Target, small ribosomal subunit protein uS10 from bacteria: MMQQNIRIRLKAFDHRTLDLSAKEIVSTAKRTGATVIGPVPLPTRIEKFTVNRSPHVDKKSREQFEIRTFKRVLDIVQPTPQTVDALMKLDLSAGVDVQIQVLG

Starting binder, an 87-residue minibinder: QEYPELSEEVREKIEEFFRSYREGRKEFMEYVDSGDVDPDEAEERYERLLDEWVSEVMKLVEEGKAEIGEEAFNEVNEDIQDRILEQ

Backbone model:
């Protein structure tokens, strides 16, 4: 009987809350008897913005901003029904985006 | 000697997995540090590493359970999970 593994992708603007959420997911999976690979960091996404404040462009009127998105991925191997149920009830920190993929 | 309840064969597979996991993570970090990396390509590469590691873990878990039973192996597995997290 083939077991369906789960890949979980996490992203957030704050790497500290991201890592805490990842640890909570790992702990939940361990308590239900599943095996976890990861969490492993993916490259941080950096988006940069330049804004001109003057109709006459010069160096002093330009402002630069950046937004960093931190990313983690982990796989849950051989999840039990209890594993899936516990993960669905998990209350993770605000600002952490969780994407769950059932692998086939 | 860790995991004395397991055969030398299975213990060697566990240590081979950890060498693969540690080296693969090091290789990936060096790849990322090499310069501007296409984020989509990096994610695909890491997903392939994850697939390989999952395959290795499923094999060693199956063999370990076959040797000492599921209940006894669960304690070994908890230690393996702690070691994975520490990497």
């Amino acid at each position: 009987m083939m077991q369906q593994n789960i890949r979980i992708r996490l992203k957030a603007f704050d790497h500290r809350t991201l890592d805490l959420s990842a640890k909570e997911i790992v702990s939940t999976a361990k308590r239900t008897g599943a095996t976890v690979i990861g969490p492993v960091p993916l490259p941080t996404r950096i988006e940069k913005f330049t804004v001109n404040r003057s109709p006459h462009v010069d160096k002093k009127s330009r402002e630069q901003f950046e937004i960093r998105t931190f990313k983690r991925v982990l796989d849950i191997v051989q999840p039990t029904p209890q594993t899936v149920d516990a993960l669905m009830k998990l209350d993770l920190s605000a600002g952490v985006d969780v994407q769950i993929q059932v692998l086939g | 000697q860790e995991y004395p309840e397991l055969s030398e064969e299975v213990r060697e597979k566990i240590e081979e997995f950890f060498r693969s996991y540690r080296e693969g993570r090091k290789e990936f970090m060096e790849y990322v540090d090499s310069g501007d990396v296409d984020p989509d390509e990096a994610e695909e590469r890491y997903e392939r590493l994850l697939d390989e590691w999952v395959s290795e873990v499923m094999k060693l878990v199956e063999e370990g359970k076959a040797e000492i039973g599921e209940e006894a192996f669960n304690e070994v597995n908890e230690d393996i999970q702690d070691r994975i997290l520490e990497q």

The site ran along the target's strands and an adjoining loop. Its nonpolar middle included Ile37, Val40, Leu42, Val73 and Val77, flanked by charged Arg7, Arg9, Lys71 and Asp75. The binder's first helix followed the loop from target Gly38 to Pro43, its second crossed the strands, and its third reached target Lys30, Thr35 and Val36.

All structures and binding effects here are model predictions, not experimental findings. Each round was compared with the baseline, the top-ranked design up to that point.

## Round 1: F28I and Q81K

With F28I and Q81K, predicted affinity fell sharply. Binder Phe28 had only grazed target Pro41 and Pro43, while Gln81 had rested against target Lys30, Thr35 and Val36 and hydrogen-bonded to the Val36 backbone. The variant could not be placed reliably. A new lysine may have been repelled by target Lys30, though the two substitutions could not be separated.

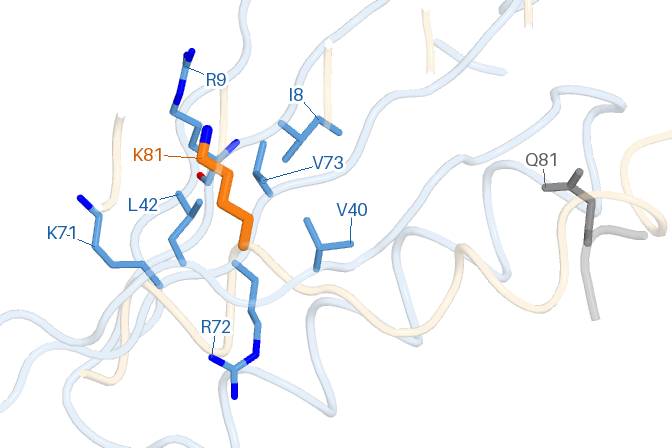
Q81K overlaid on the earlier pose, with target Arg9, Val40, Leu42 and Lys71; in close-ups, old side chains are gray, new ones orange and target residues blue. In every panel, a dashed line is a polar contact in that particular model; the discussion ignores those that don't recur across predictions.

## Round 2: M29L and L50E

The variant carrying M29L and L50E ranked far lower. Binder Met29 had been marginal, just reaching target Pro41, but Leu50 had lain against target Arg7 and Val73. No dependable binding mode emerged. Glutamate at 50 plausibly put a charge where it would be costly to strip of water, and close to target Asp75.

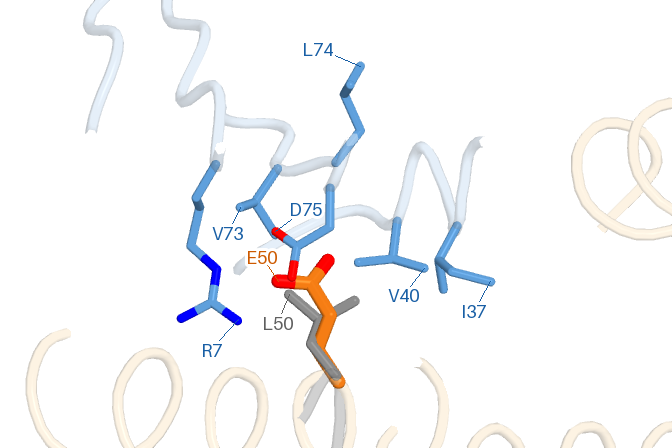
L50E overlaid on the earlier pose, with target Arg7, Ile37, Val73 and Asp75.

## Round 3: V54A and E78Q

Together, V54A and E78Q were predicted to improve binding greatly. Binder Val54 had pressed against target Asp75 and Val77, which alanine only brushed. Binder Glu78 had lacked a steady partner, whereas glutamine lay along target Lys30 and hydrogen-bonded to its backbone. Binder Phe28 also gained contact with target Val40.

An amide can donate a hydrogen bond that a carboxylate cannot, and the smaller alanine may have let the helix settle. Either could have contributed, and both entered the baseline.

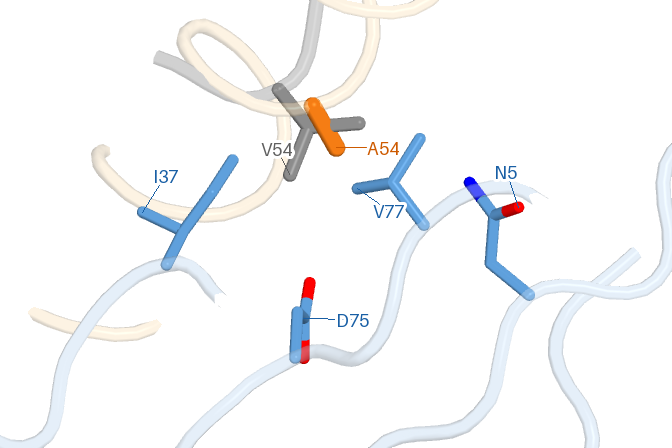
V54A with target Asn5, Ile37, Asp75 and Val77.

## Round 4: D51S and Q81R

Predicted binding was strongly reduced by D51S with Q81R. Binder Asp51 had formed a salt bridge with target Arg7, despite sitting near the like-charged Asp75; serine offered Arg7 only a hydrogen bond. Binder Arg81 left the glutamine's partners, target Lys30 and Val36, for Gly33 and Thr35. Both the lost charge pair and the displaced side chain were possible causes.

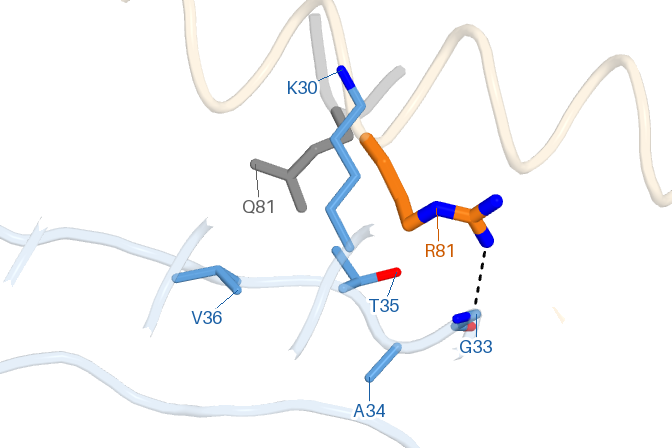
Q81R with target Lys30, Gly33, Thr35 and Val36.

## Round 5: D51S and M58Q

Pairing D51S with M58Q lowered predicted affinity. Binder Ser51 again traded the salt bridge to target Arg7 for a hydrogen bond. Binder Met58 had skimmed target Asn5, Val77 and Gln78, and its replacement settled against that Gln78. The milder loss suggested that Arg81 had added to the previous round's penalty, although Gln58 might instead have compensated.

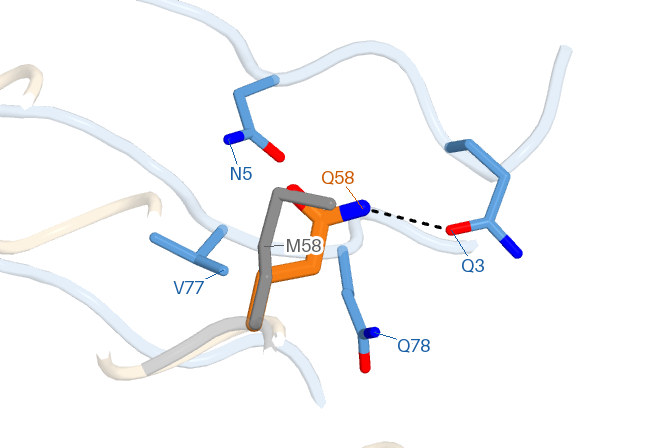
M58Q with target Gln3, Asn5, Val77 and Gln78.

## Round 6: R25M and V32L

R25M and V32L sent the design far down the ranking. Binder position 25 still touched target Val40, and position 32 still touched target Pro43. Elsewhere, binder Phe28 lost target Leu42, and binder Tyr46 lost a hydrogen bond to the target's Val40 backbone. The larger leucine may have nudged the first helix, but the contacts did not clearly account for so large a drop.

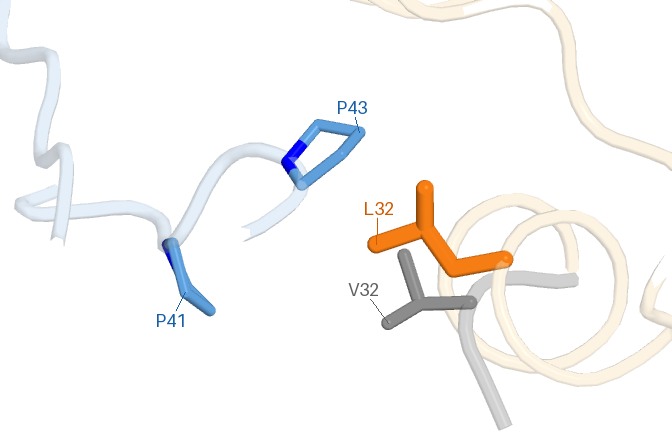
V32L with target Pro41 and Pro43.

## Round 7: M58P and Q81R

The combination of M58P and Q81R was predicted to impair binding severely. Binder Pro58 made closer contact with target Val77 and Gln78 than methionine had, but proline lacks the backbone NH that a helix relies on and may have distorted it. Binder Arg81 again abandoned target Lys30 and Val36, hydrogen-bonding to the backbone of Gly33 and Ala34. Binder Val57 also lost target Ile37.

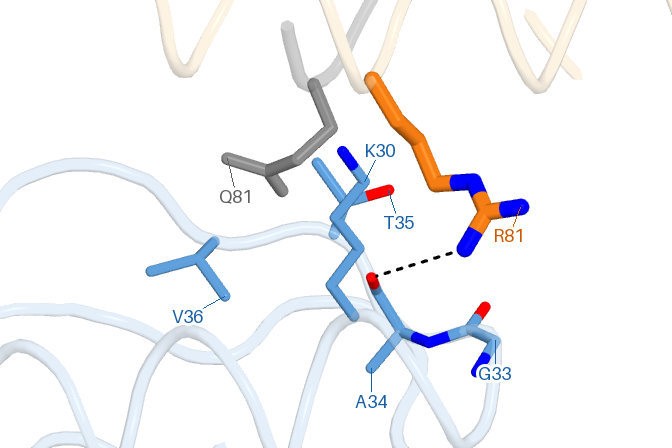
Q81R with target Lys30, Gly33, Ala34 and Val36.

## Round 8: R25M

On its own, R25M ranked lower. Methionine at this binder position leaned on target Val40 just as arginine had, and no lost contact explained the result. The decline was smaller than in round 6, suggesting that V32L had carried a cost of its own there.

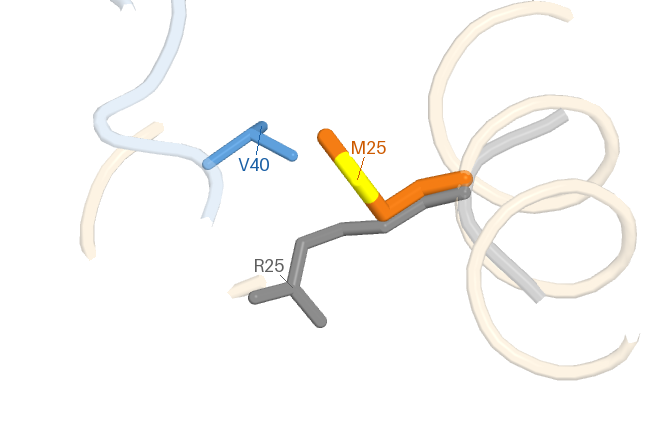
R25M with target Val40.

## Round 9: D33E and W53M

Predicted affinity dropped steeply with D33E and W53M. Binder Asp33 had no regular target partner, while Trp53 had covered target Ile37. The variant's position on the target was uncertain. Losing a broad, rigid ring over a nonpolar side chain seemed the likelier cause, though neither substitution was tested alone.

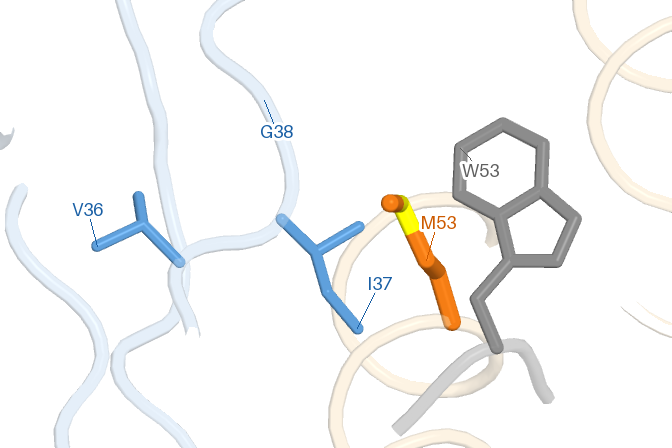
W53M overlaid on the earlier pose, with target Val36, Ile37 and Gly38.

## Round 10: E47I and L50M

Introducing E47I and L50M greatly reduced predicted binding. Binder Glu47 had formed salt bridges with target Arg7 and Arg9, and isoleucine could only rest against Arg7. Binder Leu50 had spanned target Arg7, Ile37, Val73 and Asp75; methionine gave up Arg7 and Val73 and picked up Leu74. The pair probably sacrificed both charge complementarity and a close fit at the center.

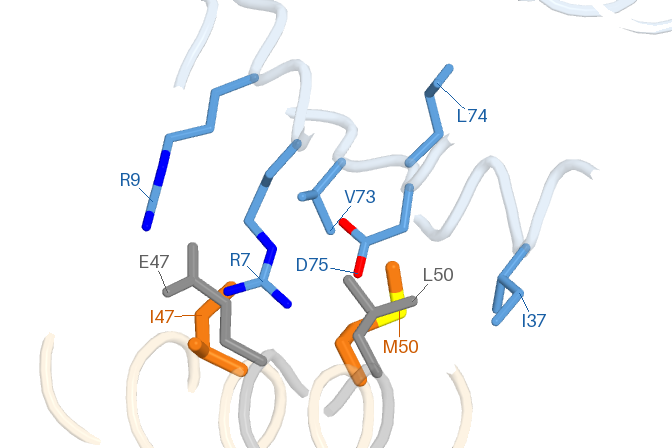
L50M and E47I with target Arg7, Arg9, Ile37 and Val73.

## Round 11: Y46A

The single substitution Y46A raised predicted affinity. Binder Tyr46 had contacted target Val40, Leu42 and Val73 and hydrogen-bonded to the backbone of both valines, while alanine scarcely reached them. Along the first helix, however, binder Tyr21 and Arg25 gained hydrogen bonds to the backbone of target Gly38 and Pro39, respectively, and binder Met29 met target Pro41.

For all its contacts, the bulky ring may have held that helix away from the target loop. Ala46 was carried forward.

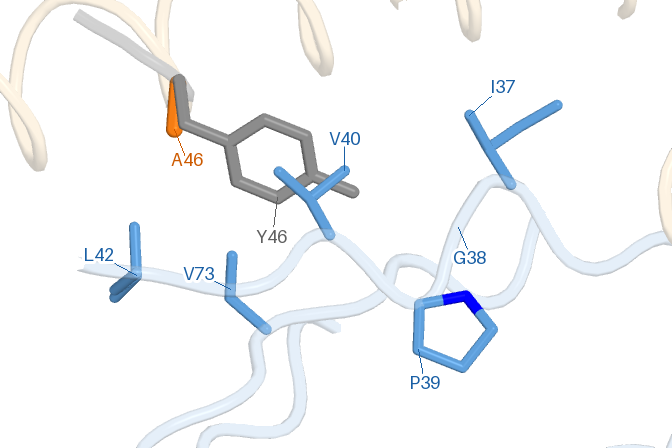
Y46A with target Val40, Leu42 and Val73.

## Round 12: Q81R

Tested alone, Q81R ranked far below the new baseline. Binder Gln81 had lain against target Lys30 and Val36 and bonded to the Val36 backbone; with arginine, the complex had no trustworthy arrangement. This isolated a substitution seen in rounds 4 and 7. Together with the lysine in round 1, it suggested that a positive charge was poorly suited to the space beside target Lys30.

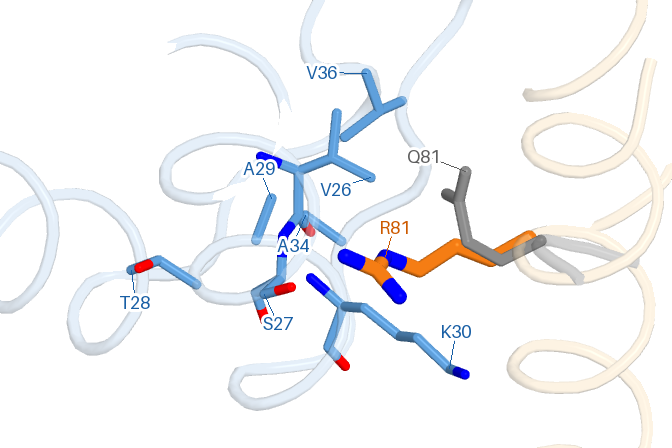
Q81R overlaid on the earlier pose, with target Val26, Lys30, Ala34 and Val36.

## Round 13: F18W and R25M

Predicted binding was improved by F18W with R25M. Binder Phe18 had made no lasting target contact, but the larger tryptophan reached target Thr35 and Ile37, and binder Tyr21 joined it on Ile37. Binder Met25 exchanged arginine's hydrogen bond to the target's Pro39 backbone for nonpolar contact with Val40.

Since R25M alone had ranked lower, tryptophan was the more tempting explanation, but that test had used an earlier baseline. Both substitutions were kept.

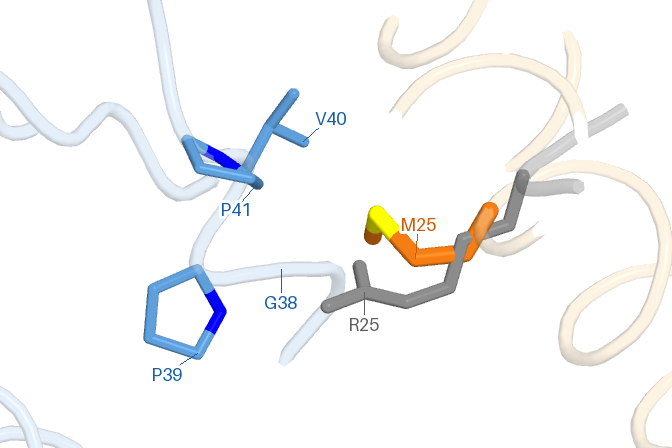
R25M with target Gly38, Pro39, Val40 and Pro41.

## Round 14: M25I and E43Q

M25I and E43Q left predicted affinity about the same. Binder Ile25 maintained contact with target Val40. Binder Glu43 had formed salt bridges with target Arg9 and Lys71, whereas glutamine hydrogen-bonded to Lys71 and stayed against Leu42. A new salt bridge from binder Glu47 to target Arg7 may have offset the lost charge. The baseline stood.

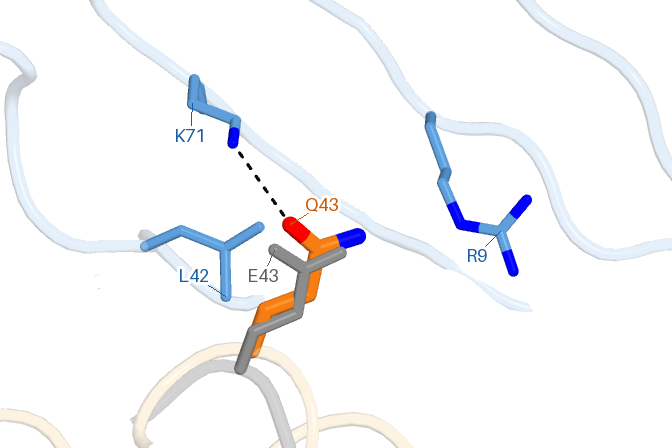
E43Q with target Arg9, Leu42 and Lys71.

## Round 15: D51Q and E70L

With D51Q and E70L, the design ranked much lower. Binder Gln51 hardly reached target Arg7, the aspartate's salt-bridge partner, and position 70 had no consistent target contact before or after. The binder's third helix also lost polar links to target Lys30 and Thr35. Every variant lacking Asp51 had now ranked lower, suggesting that its charge mattered, although each carried a second substitution.

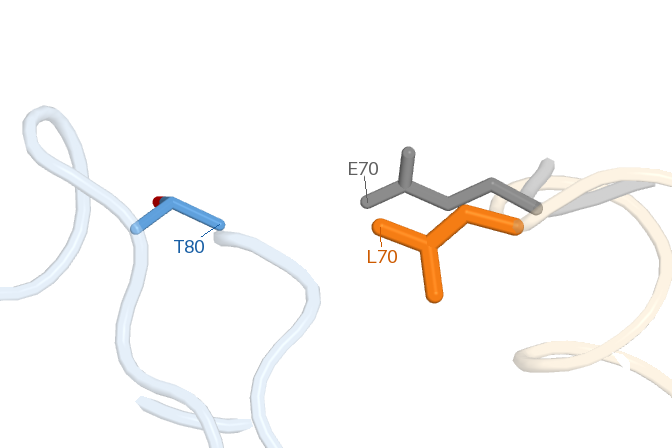
E70L with target Thr80.

## Round 16: F17L and M58E

Predicted binding was essentially unchanged by F17L and M58E. Binder Phe17 had touched target Ile37, but leucine did not, and binder Trp18 lost that contact too. Binder Glu58 swapped methionine's contact with target Val77 for a hydrogen bond to Asn5. This edge of the site appeared to accept a polar side chain. Neither substitution was kept.

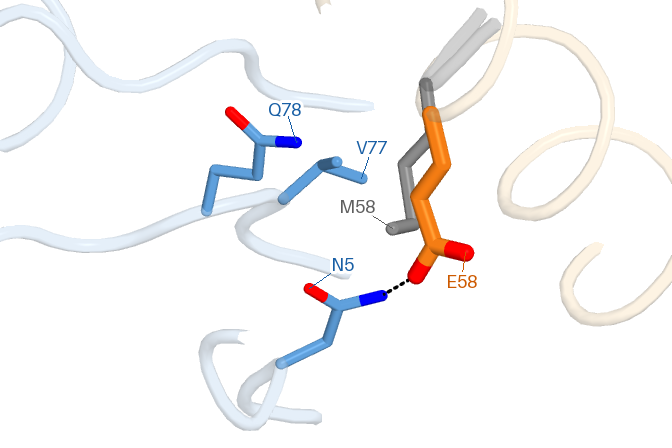
M58E with target Asn5, Val77 and Gln78.

## Round 17: V37N and Q81M

The variant with V37N and Q81M ranked about level with the baseline. Binder position 37, in a loop, stayed at the fringe of target Pro43. Binder Gln81, by now hydrogen-bonded to target Lys30, gave way to a methionine that lay against the same lysine. A neutral side chain thus seemed acceptable here even without the hydrogen bond. The baseline was retained.

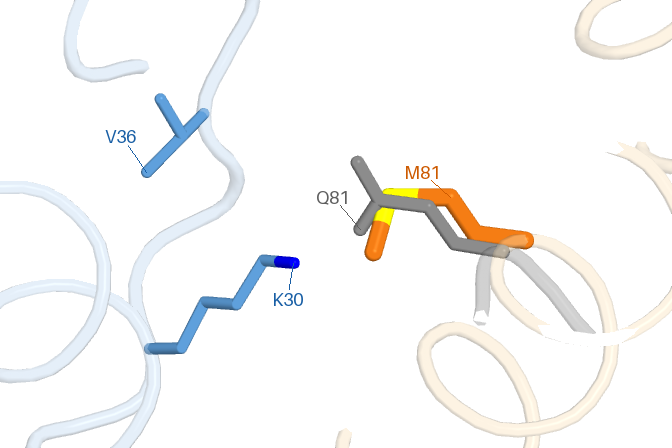
Q81M with target Lys30 and Val36.

## Round 18: Y21V and M25N

Y21V and M25N made little difference to predicted affinity. Binder Val21 lost tyrosine's hydrogen bond to the target's Gly38 backbone and most of its contact with Ile37, while Asn25 only skirted target Val40 and Pro41. Binder Phe17 and Trp18 also came away from target Ile37. The contacts did not explain why these losses cost so little, and the variant was not adopted.

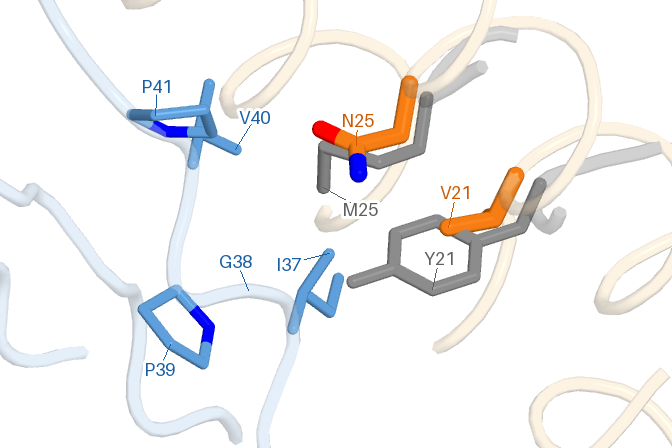
M25N and Y21V with target Ile37, Gly38, Val40 and Pro41.

## Round 19: M25R and Q78D

Predicted affinity held roughly steady with M25R and Q78D. The restored binder Arg25 hydrogen-bonded to the target's Pro39 backbone in place of methionine's contact with Val40. Binder Asp78 remained against target Lys30 but lost the backbone hydrogen bond. Unless the effects canceled, neither Met25 nor that bond was essential. The baseline did not change.

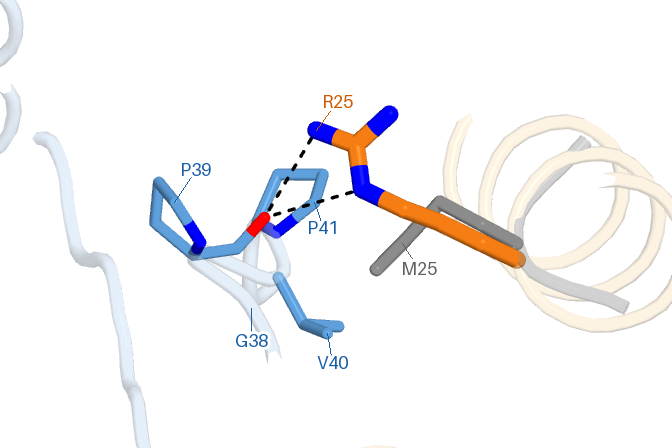
M25R with target Gly38, Pro39, Val40 and Pro41.

## The final design

The best design overall came from round 13: QEYPELSEEVREKIEEFWRSYREGMKEFMEYVDSGDVDPDEAEERAERLLDEWASEVMKLVEEGKAEIGEEAFNEVNQDIQDRILEQ

It carried F18W, R25M, Y46A, V54A and E78Q, ranked far above the start, and had a confidently predicted interface.

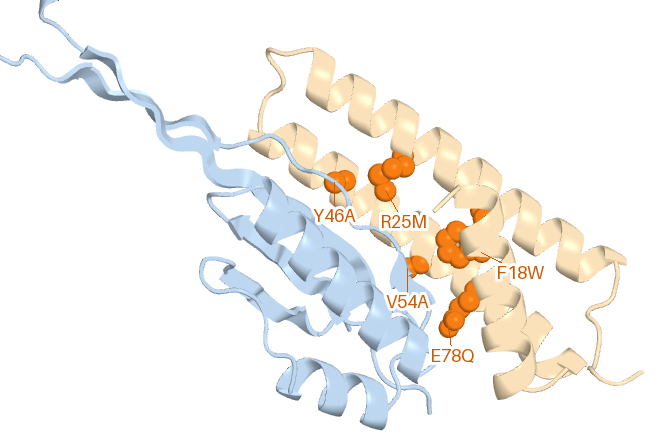
The final complex, with the target in pale blue, the binder in pale orange and side chains that differ from the start as orange spheres.

## What this target wants

The predictions favored nonpolar cover for target Ile37 and its neighbors, centered on binder Leu50 and Trp53 and extended by Trp18 and Val57. Variants replacing Leu50 or Trp53 ranked far lower, though always with a second substitution. More bulk was not always preferred: alanine beat tyrosine at binder position 46, and alanine at 54 was part of the largest gain.

Opposite target Arg7, Arg9 and Lys71, the predictions favored acidic binder residues, particularly Asp51 and Glu47, while position 43 tolerated glutamine. Near target Lys30, binder Gln78, Gln81 and Asp82 supplied polar contacts, and position 81 suited a neutral side chain such as glutamine or methionine. On the later baseline, binder positions 17, 21, 25 and 58 were more forgiving.

The clearest thing to avoid was positive charge at binder position 81. With less certainty, the predictions also argued against a charge at 50, a larger side chain at 32 and proline within the second helix.